Scientist: The binder covers a surface of UreE, a urease accessory protein from Lactobacillales, that takes in the chain's start, several strands and neighbouring helices and loops.

The target is: MILTHVYRKIEEIPNIDTYHLETATVSSDDLMKSILRVKTDHGNEYGIRLEDPSQIMENGTTFQLGDHELLVLNVLADEAIVITPKDINEMGVIAHLLGNLHKPIQVQNGQITLLFDKVVVLTLDKHRVNYEIKKVTLDQPMRYADLTNGK

The starting design, a 92-residue minibinder, is: SAADAKALEEVLFDIEIANRDFKNNYGMSLTKLDYEFERDADGNISKVTMDLYFAMENYDGDILRVRETLIDTFDGDGELTKFDSDIELLDN

Folding the sequences together gives this model.
Amino acid sequence: MILTHVYRKIEEIPNIDTYHLETATVSSDDLMKSILRVKTDHGNEYGIRLEDPSQIMENGTTFQLGDHELLVLNVLADEAIVITPKDINEMGVIAHLLGNLHKPIQVQNGQITLLFDKVVVLTLDKHRVNYEIKKVTLDQPMRYADLTNGK
Amino acid sequence: SAADAKALEEVLFDIEIANRDFKNNYGMSLTKLDYEFERDADGNISKVTMDLYFAMENYDGDILRVRETLIDTFDGDGELTKFDSDIELLDN
């Protein structure tokens, strides 16, 4: 089923306890998209295609599935790939490799950091590069703007 | 049938997402699309397997190639019951 209209934010819905809720967990990056596929905690698969481009999806956004039935978006923080090259030569090789994937990266304190991306992970694995996956949180000094398609 | 039409709407939706994601995330274009239908005992679409091929030229002039496999599984009424995806780097 493909859902086309945002209903309401969950905190704005009166008598919410009378509703059946299915929760889909999405990333902050997914909220920037107007079309996506989501899977709920009940194992159901839904499509989202926003017909109104002015509609905003955020944590607690709902979609109507039926009478007293709602899909609720639960937003988790994005993940980051952190690479610690052994030396400056390896740093240069990895940065060049990632530049060829058109990925914005941050280079700081001897580390390369970028947003999680499956093609990047596959490429790093193919080249036998070690990396870590870390969650990006609000109490981290990392800026999303430095890691997005800004430059 | 009405079930088949509903299933194909989901299939086209999933292709659209993949095409936009690869273009937006990597600057890659779709170069080939292969698909295969399976049908249940009533003749309704029960599964669609899609192989989407993407490519781009990198800054060194080399071609990076990727295949995404999508699998949509349906019940007898054309409702999507499962969506699977996998990405593979291709050698050139």

Colleague: Its first helix lies across the target's strands, with its own strands and loops contacting either side. Every structure and outcome here is predicted, with no binding measurements behind it.

Scientist: Would D21V+I87E disrupt binding?

Colleague: Yes, severely, in the prediction, and no reliable complex emerges. Binder Asp21 forms a salt bridge with target Lys33, which valine cannot do. Binder Ile87 rests against target Lys118 and Leu122, where glutamate puts charge beside hydrocarbon. Either could be responsible.

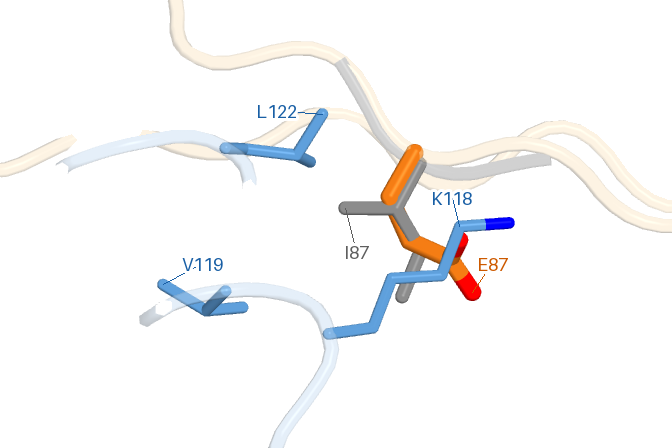
I87E near target Lys118, Val119 and Leu122, overlaid on the earlier pose, with the old side chain gray, the new orange and target residues blue. Here and below, any dashes link polar atoms that lie close in one sampled model; some don't hold up in repeat predictions, and the text doesn't count them.

Scientist: In which direction does E10R+F13L push binding?

Colleague: Downward, as modelled. Binder Glu10 hydrogen-bonds to the backbone of target Met1 and pairs with target Arg37. Arginine loses both and brings like charges together. Leucine keeps Phe13's contacts with target Ile2, Ile35, Gly47 and Arg49, but not Leu36, Arg37 or Ile48. I suspect the charge reversal, though it isn't isolated.

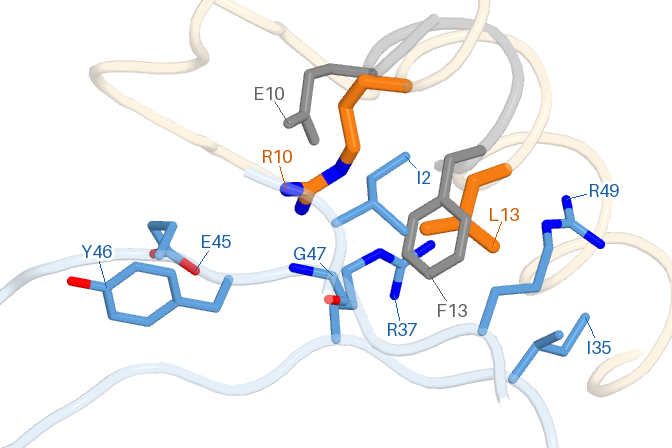
E10R and F13L with target Ile2, Ile35, Arg37, Gly47 and Arg49.

Scientist: What happens to affinity with D14E?

Colleague: Predicted affinity falls sharply, with no dependable pose. Binder Asp14, on the first helix, also pairs with target Arg37. Glutamate keeps the charge but is a methylene longer, so this salt bridge may need a precise reach.

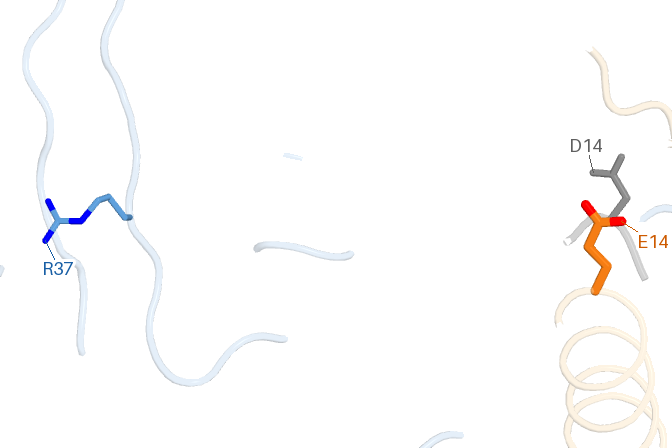
D14E beside target Arg37.

Scientist: How does F13K+L80N look for binding?

Colleague: Very poor; the predicted pose becomes uncertain. Lysine puts a positive charge in Phe13's largely nonpolar seat between target Arg37 and Arg49. Asparagine makes binder loop residue Leu80 polar where it leans on target Arg37 and Glu45. Both plausibly cost packing.

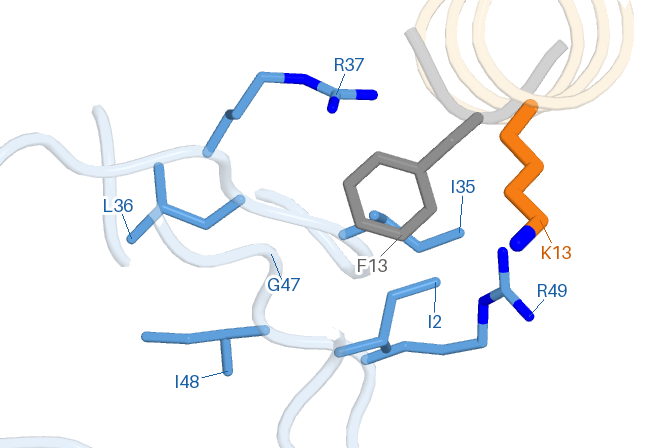
F13K among target Ile2, Ile35, Arg37, Gly47 and Arg49.

Scientist: How is the favourability of binding affected by F13L+R20K?

Colleague: It goes up in the prediction, making this the best design so far. Binder Leu13 again covers a smaller patch than phenylalanine. Lys20 loses Arg20's hydrogen bond to target Ser34 and only grazes Ile35. Those losses don't explain a gain, but elsewhere binder Glu79 now hydrogen-bonds to target Met1's backbone, and binder Asp86 pairs with target Lys118.

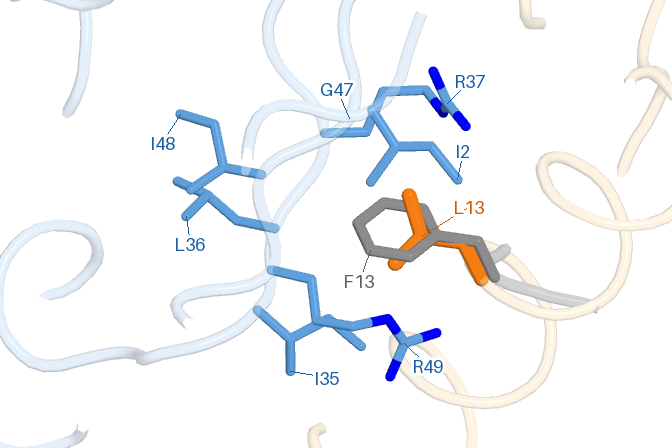
F13L among target Ile2, Ile35, Leu36, Arg37, Gly47 and Arg49.

Scientist: Would F83D disrupt binding?

Colleague: Yes, predicted binding weakens. Phe83, on the binder's fourth strand, lies against target Arg37 and Glu45. Aspartate keeps the backbone hydrogen bond to Glu45 and gains a salt bridge to Arg37, but sits near Glu45's negative charge. Repulsion and lost packing probably outweigh the new pairing.

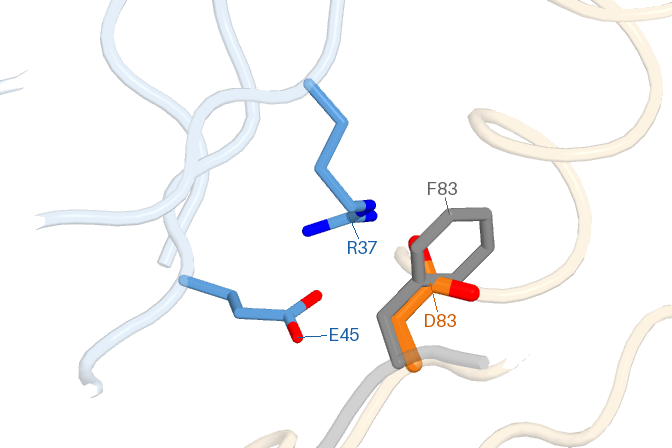
F83D beside target Arg37 and Glu45.

Scientist: Which way does F22Q+Y26F push binding?

Colleague: Steeply downward, with no trustworthy pose predicted. Binder Tyr26 hydrogen-bonds to target Asp117 and touches Lys103 and Val119; phenylalanine lacks its hydroxyl. Binder Phe22 only brushes target Val119, but glutamine there might unsettle the binder's own packing, so the cause stays open.

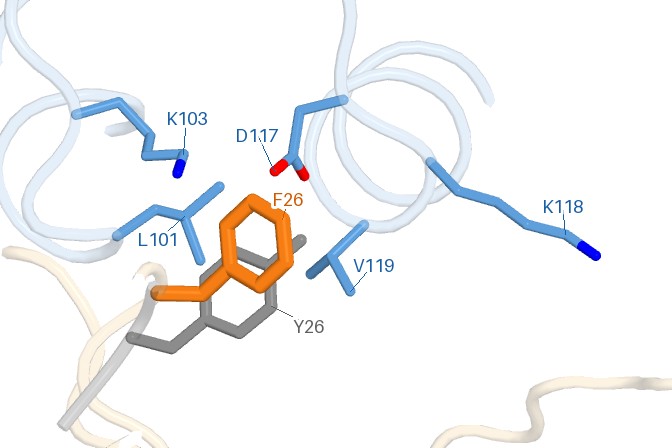
Y26F overlaid on the earlier pose, near target Lys103, Asp117 and Val119.

Scientist: What happens to affinity with D86T?

Colleague: Computed affinity rises, and this becomes the best design so far. Binder Asp86 gives up its salt bridge to target Lys118, and threonine makes no lasting contact, while binder Lys20 settles against target Ile35. The contacts hardly explain it. Perhaps threonine, which suits strands, steadies the binder's sheet.

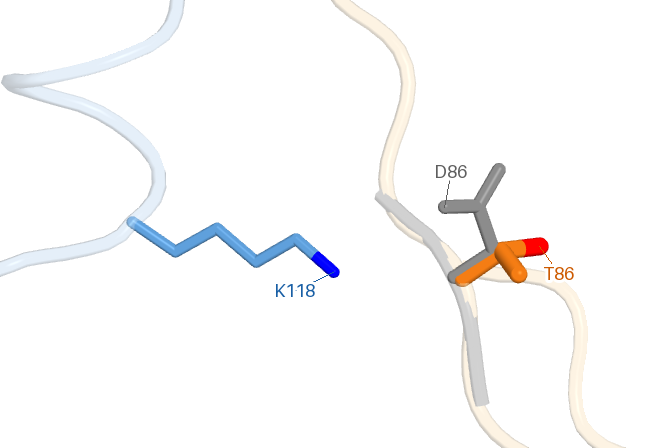
D86T near target Lys118.

Scientist: How does E16V+I17M look?

Colleague: Much worse for predicted binding, without a convincing pose. Valine cannot keep binder Glu16's salt bridge to target Arg49. Next along the helix, Ile17 fits against target Ile35, Leu36 and Arg37, where longer, more flexible methionine may sit poorly.

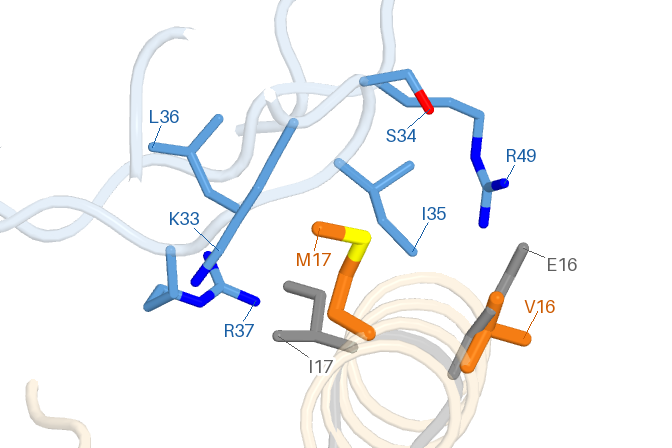
E16V and I17M overlaid on the earlier pose, with target Ile35, Leu36, Arg37 and Arg49.

Scientist: How is the favourability of binding affected by E10I+Y26L?

Colleague: It drops heavily, as computed. Binder Ile10 still touches target Ile2 but loses glutamate's bonds to Met1 and Arg37. Binder Leu26 keeps tyrosine's packing but loses the hydrogen bonds to target Asp117 and His102. Nonpolar contact seems a poor replacement at one or both sites.

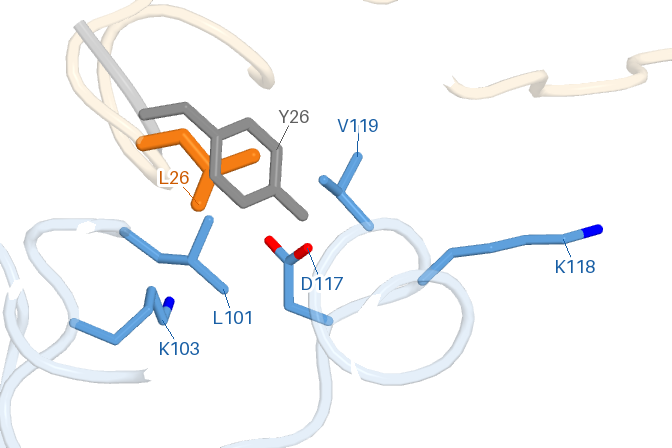
Y26L near target Lys103, Asp117 and Val119.

Scientist: Would T81R disrupt binding?

Colleague: Yes, it is expected to weaken greatly. Binder Thr81, on the fourth strand, only skims target Gly43 and Glu45, and arginine only skims Met1. Contacts with target Met1, Ile35 and His102 disappear elsewhere, hinting at a wider shift, but the local contacts don't explain so large a loss.

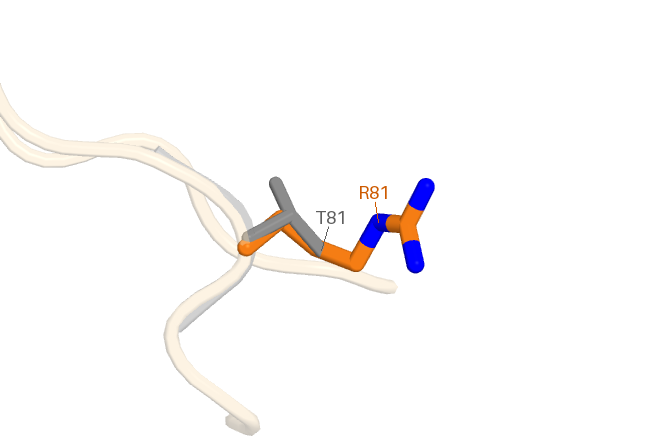
T81R with the old binder overlaid on the new pose, and no target residue near enough to draw.

Scientist: In which direction does K20R+Y26N push binding?

Colleague: Upward in the prediction, so both carry forward in the best design so far. The binder's restored Arg20 keeps contact with target Ile35 and adds a hydrogen bond to its backbone, despite lying against positive Lys33. Binder Asn26 loses target His102 and Lys103, but keeps Val119 and the hydrogen bond to Asp117, which phenylalanine and leucine side chains cannot offer. Binder Phe22 also meets Val119. Neither substitution can be credited alone.

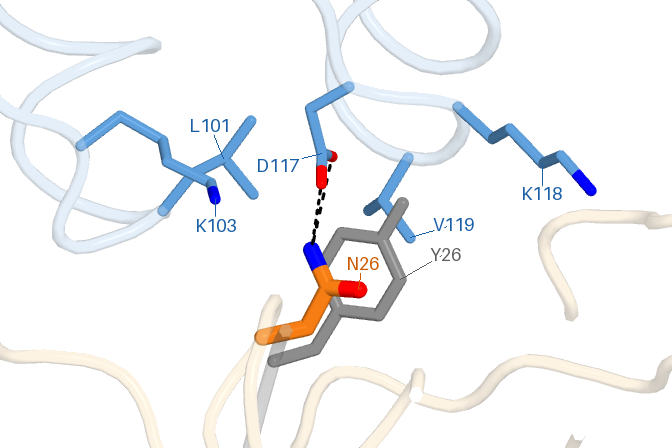
Y26N near target Lys103, Asp117 and Val119.

Scientist: What happens to affinity with E10L+M56S?

Colleague: Modelled affinity falls a long way. Binder Leu10 touches target Ile2 without glutamate's bonds to Met1 and Arg37. On the binder's second strand, little serine loses Met56's contact with target His102. A new hydrogen bond from binder Tyr59 to His102 apparently cannot compensate.

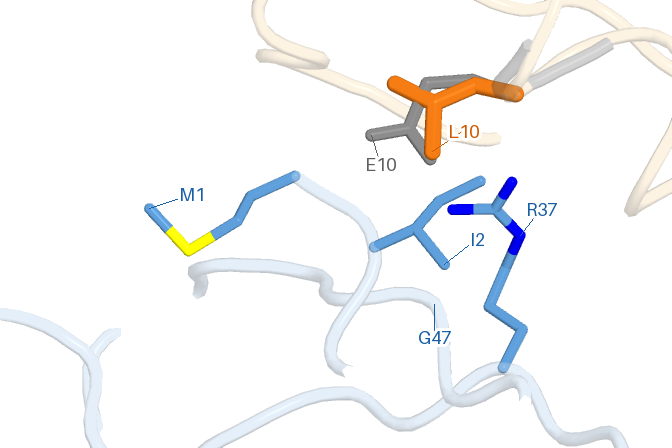
E10L with target Met1, Ile2 and Arg37.

Scientist: How does E10L+I87T look for binding?

Colleague: Very poor, by prediction. Binder Leu10 forfeits the same polar bonds, while Thr87 retains isoleucine's contacts with target Lys118 and Leu122. That points toward losing Glu10, although threonine's smaller, more polar side chain could contribute.

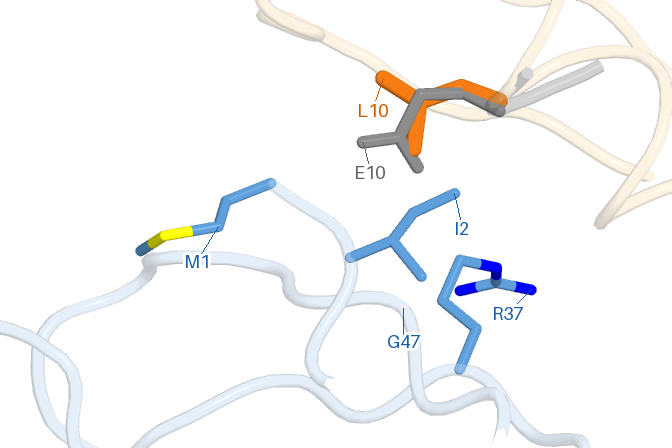
E10L beside target Met1, Ile2, Arg37 and Gly47.

Scientist: How is the favourability of binding affected by I17M+Y59S?

Colleague: It plunges in the prediction, leaving the pose unresolved. Methionine again replaces binder Ile17 against target Ile35, Leu36 and Arg37. Serine removes the ring that binder loop residue Tyr59 lays on target Gly99 and His102. Either fit could be spoiled.

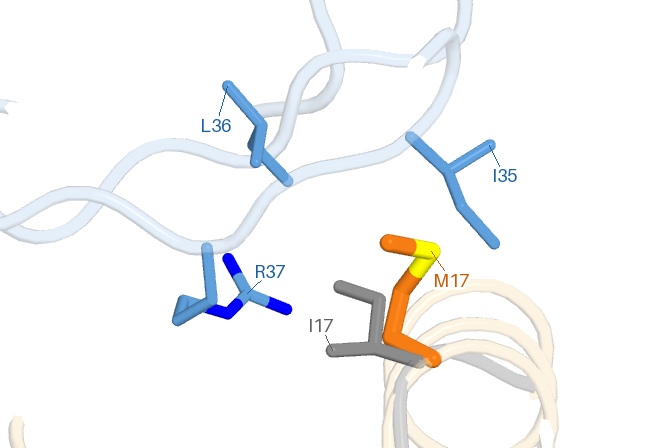
I17M overlaid on the earlier pose, with target Ile35, Leu36 and Arg37.

Scientist: Would I87E alone disrupt binding?

Colleague: Yes, predicted binding deteriorates badly. Binder Glu87 gains a salt bridge to target Lys118 but loses isoleucine's contact with Leu122. Nonpolar cover on this target helix seems worth more than an ion pair, which may also help explain D21V+I87E.

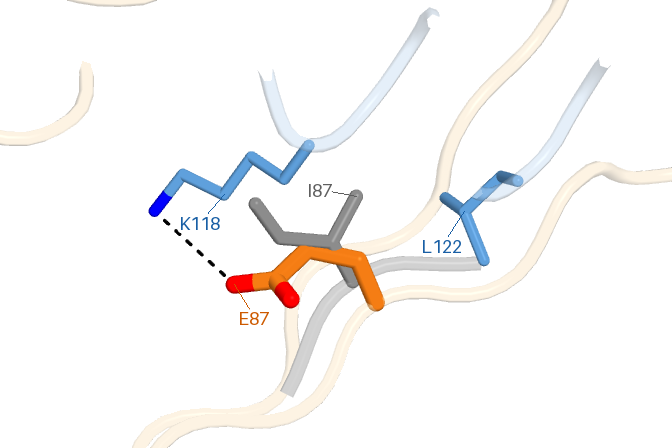
I87E beside target Lys118 and Leu122.

Scientist: Which way does E10W+I17Y push binding?

Colleague: Far downward, with no credible complex predicted. Tryptophan removes binder Glu10's charge beside target Arg37, and tyrosine puts a large ring where Ile17 meets target Ile35 and Leu36. Lost pairing and crowding are both plausible.

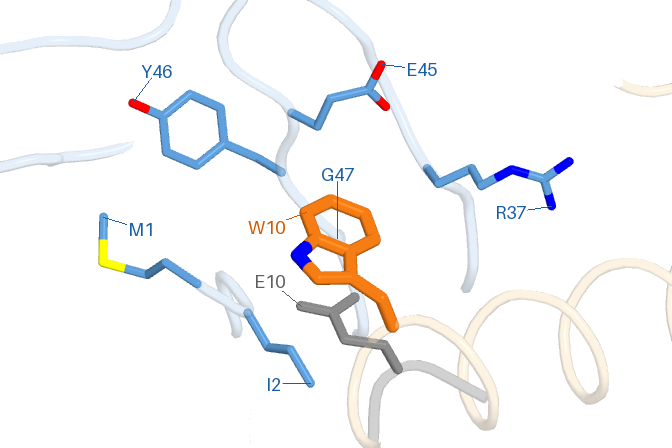
E10W with target Met1, Ile2, Arg37 and Glu45.

Scientist: What happens to affinity with E9D+E88D?

Colleague: Predicted affinity holds about steady, and the best design so far stays. Binder positions 9 and 88 make only glancing contact with target Ile2 and Leu122 respectively, before and after. Shortening such peripheral acids seems to matter little.

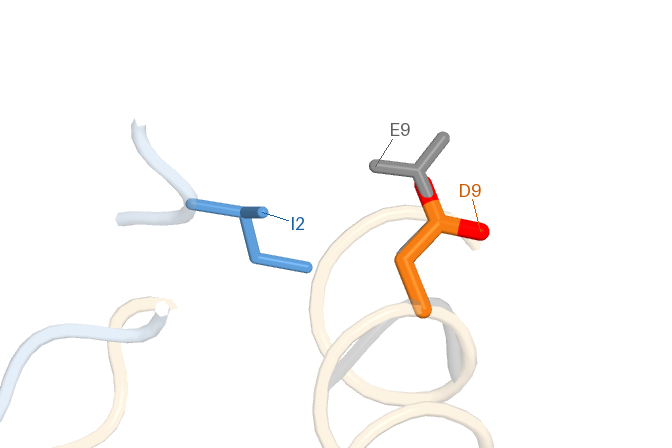
E9D near target Ile2.

Scientist: Which design is best overall?

Colleague: The one produced by K20R+Y26N. With Arg20 restored, it differs from the start by F13L+Y26N+D86T. It is predicted to bind far better, with a confidently modelled interface.

Its sequence is: SAADAKALEEVLLDIEIANRDFKNNNGMSLTKLDYEFERDADGNISKVTMDLYFAMENYDGDILRVRETLIDTFDGDGELTKFDSTIELLDN

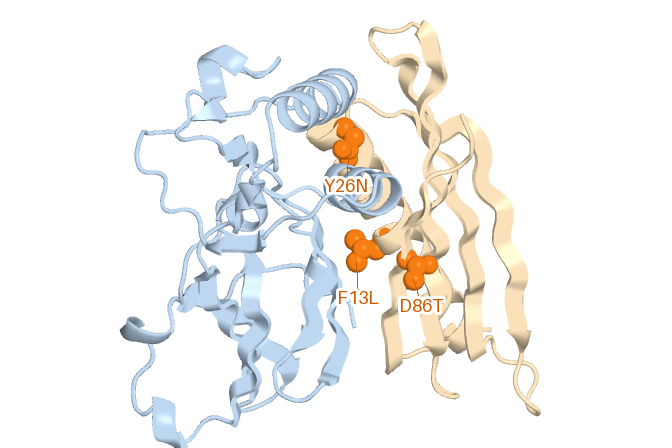
The final complex, with the target pale blue, the binder pale orange and side chains that differ from the start as orange spheres.

Scientist: So what does this target want from a binder?

Colleague: The predictions favor a helix that surrounds nonpolar packing with acids. Binder Glu10 and Asp14 pair with target Arg37, Glu16 with Arg49, and Asp21 with Lys33. Among them, binder Leu13 and Ile17 cover the patch around target Ile35, with Arg20 reaching its backbone. At binder position 26 they favor a hydrogen-bond donor for target Asp117.

Beyond the helix, they favor binder Phe83 and Leu80 over target Arg37 and Glu45, Ile87 against target Leu122, and a strand-friendly threonine at 86. Binder Met56 and Tyr59 cover target His102, though their support, like that for several helix positions, comes from paired substitutions.

They argue against removing the binder's acid at 10, lengthening the one at 14, enlarging Ile17 or placing arginine at 81. They also disfavor acids at 83 and 87, where trading nonpolar packing for a salt bridge lowers predicted binding.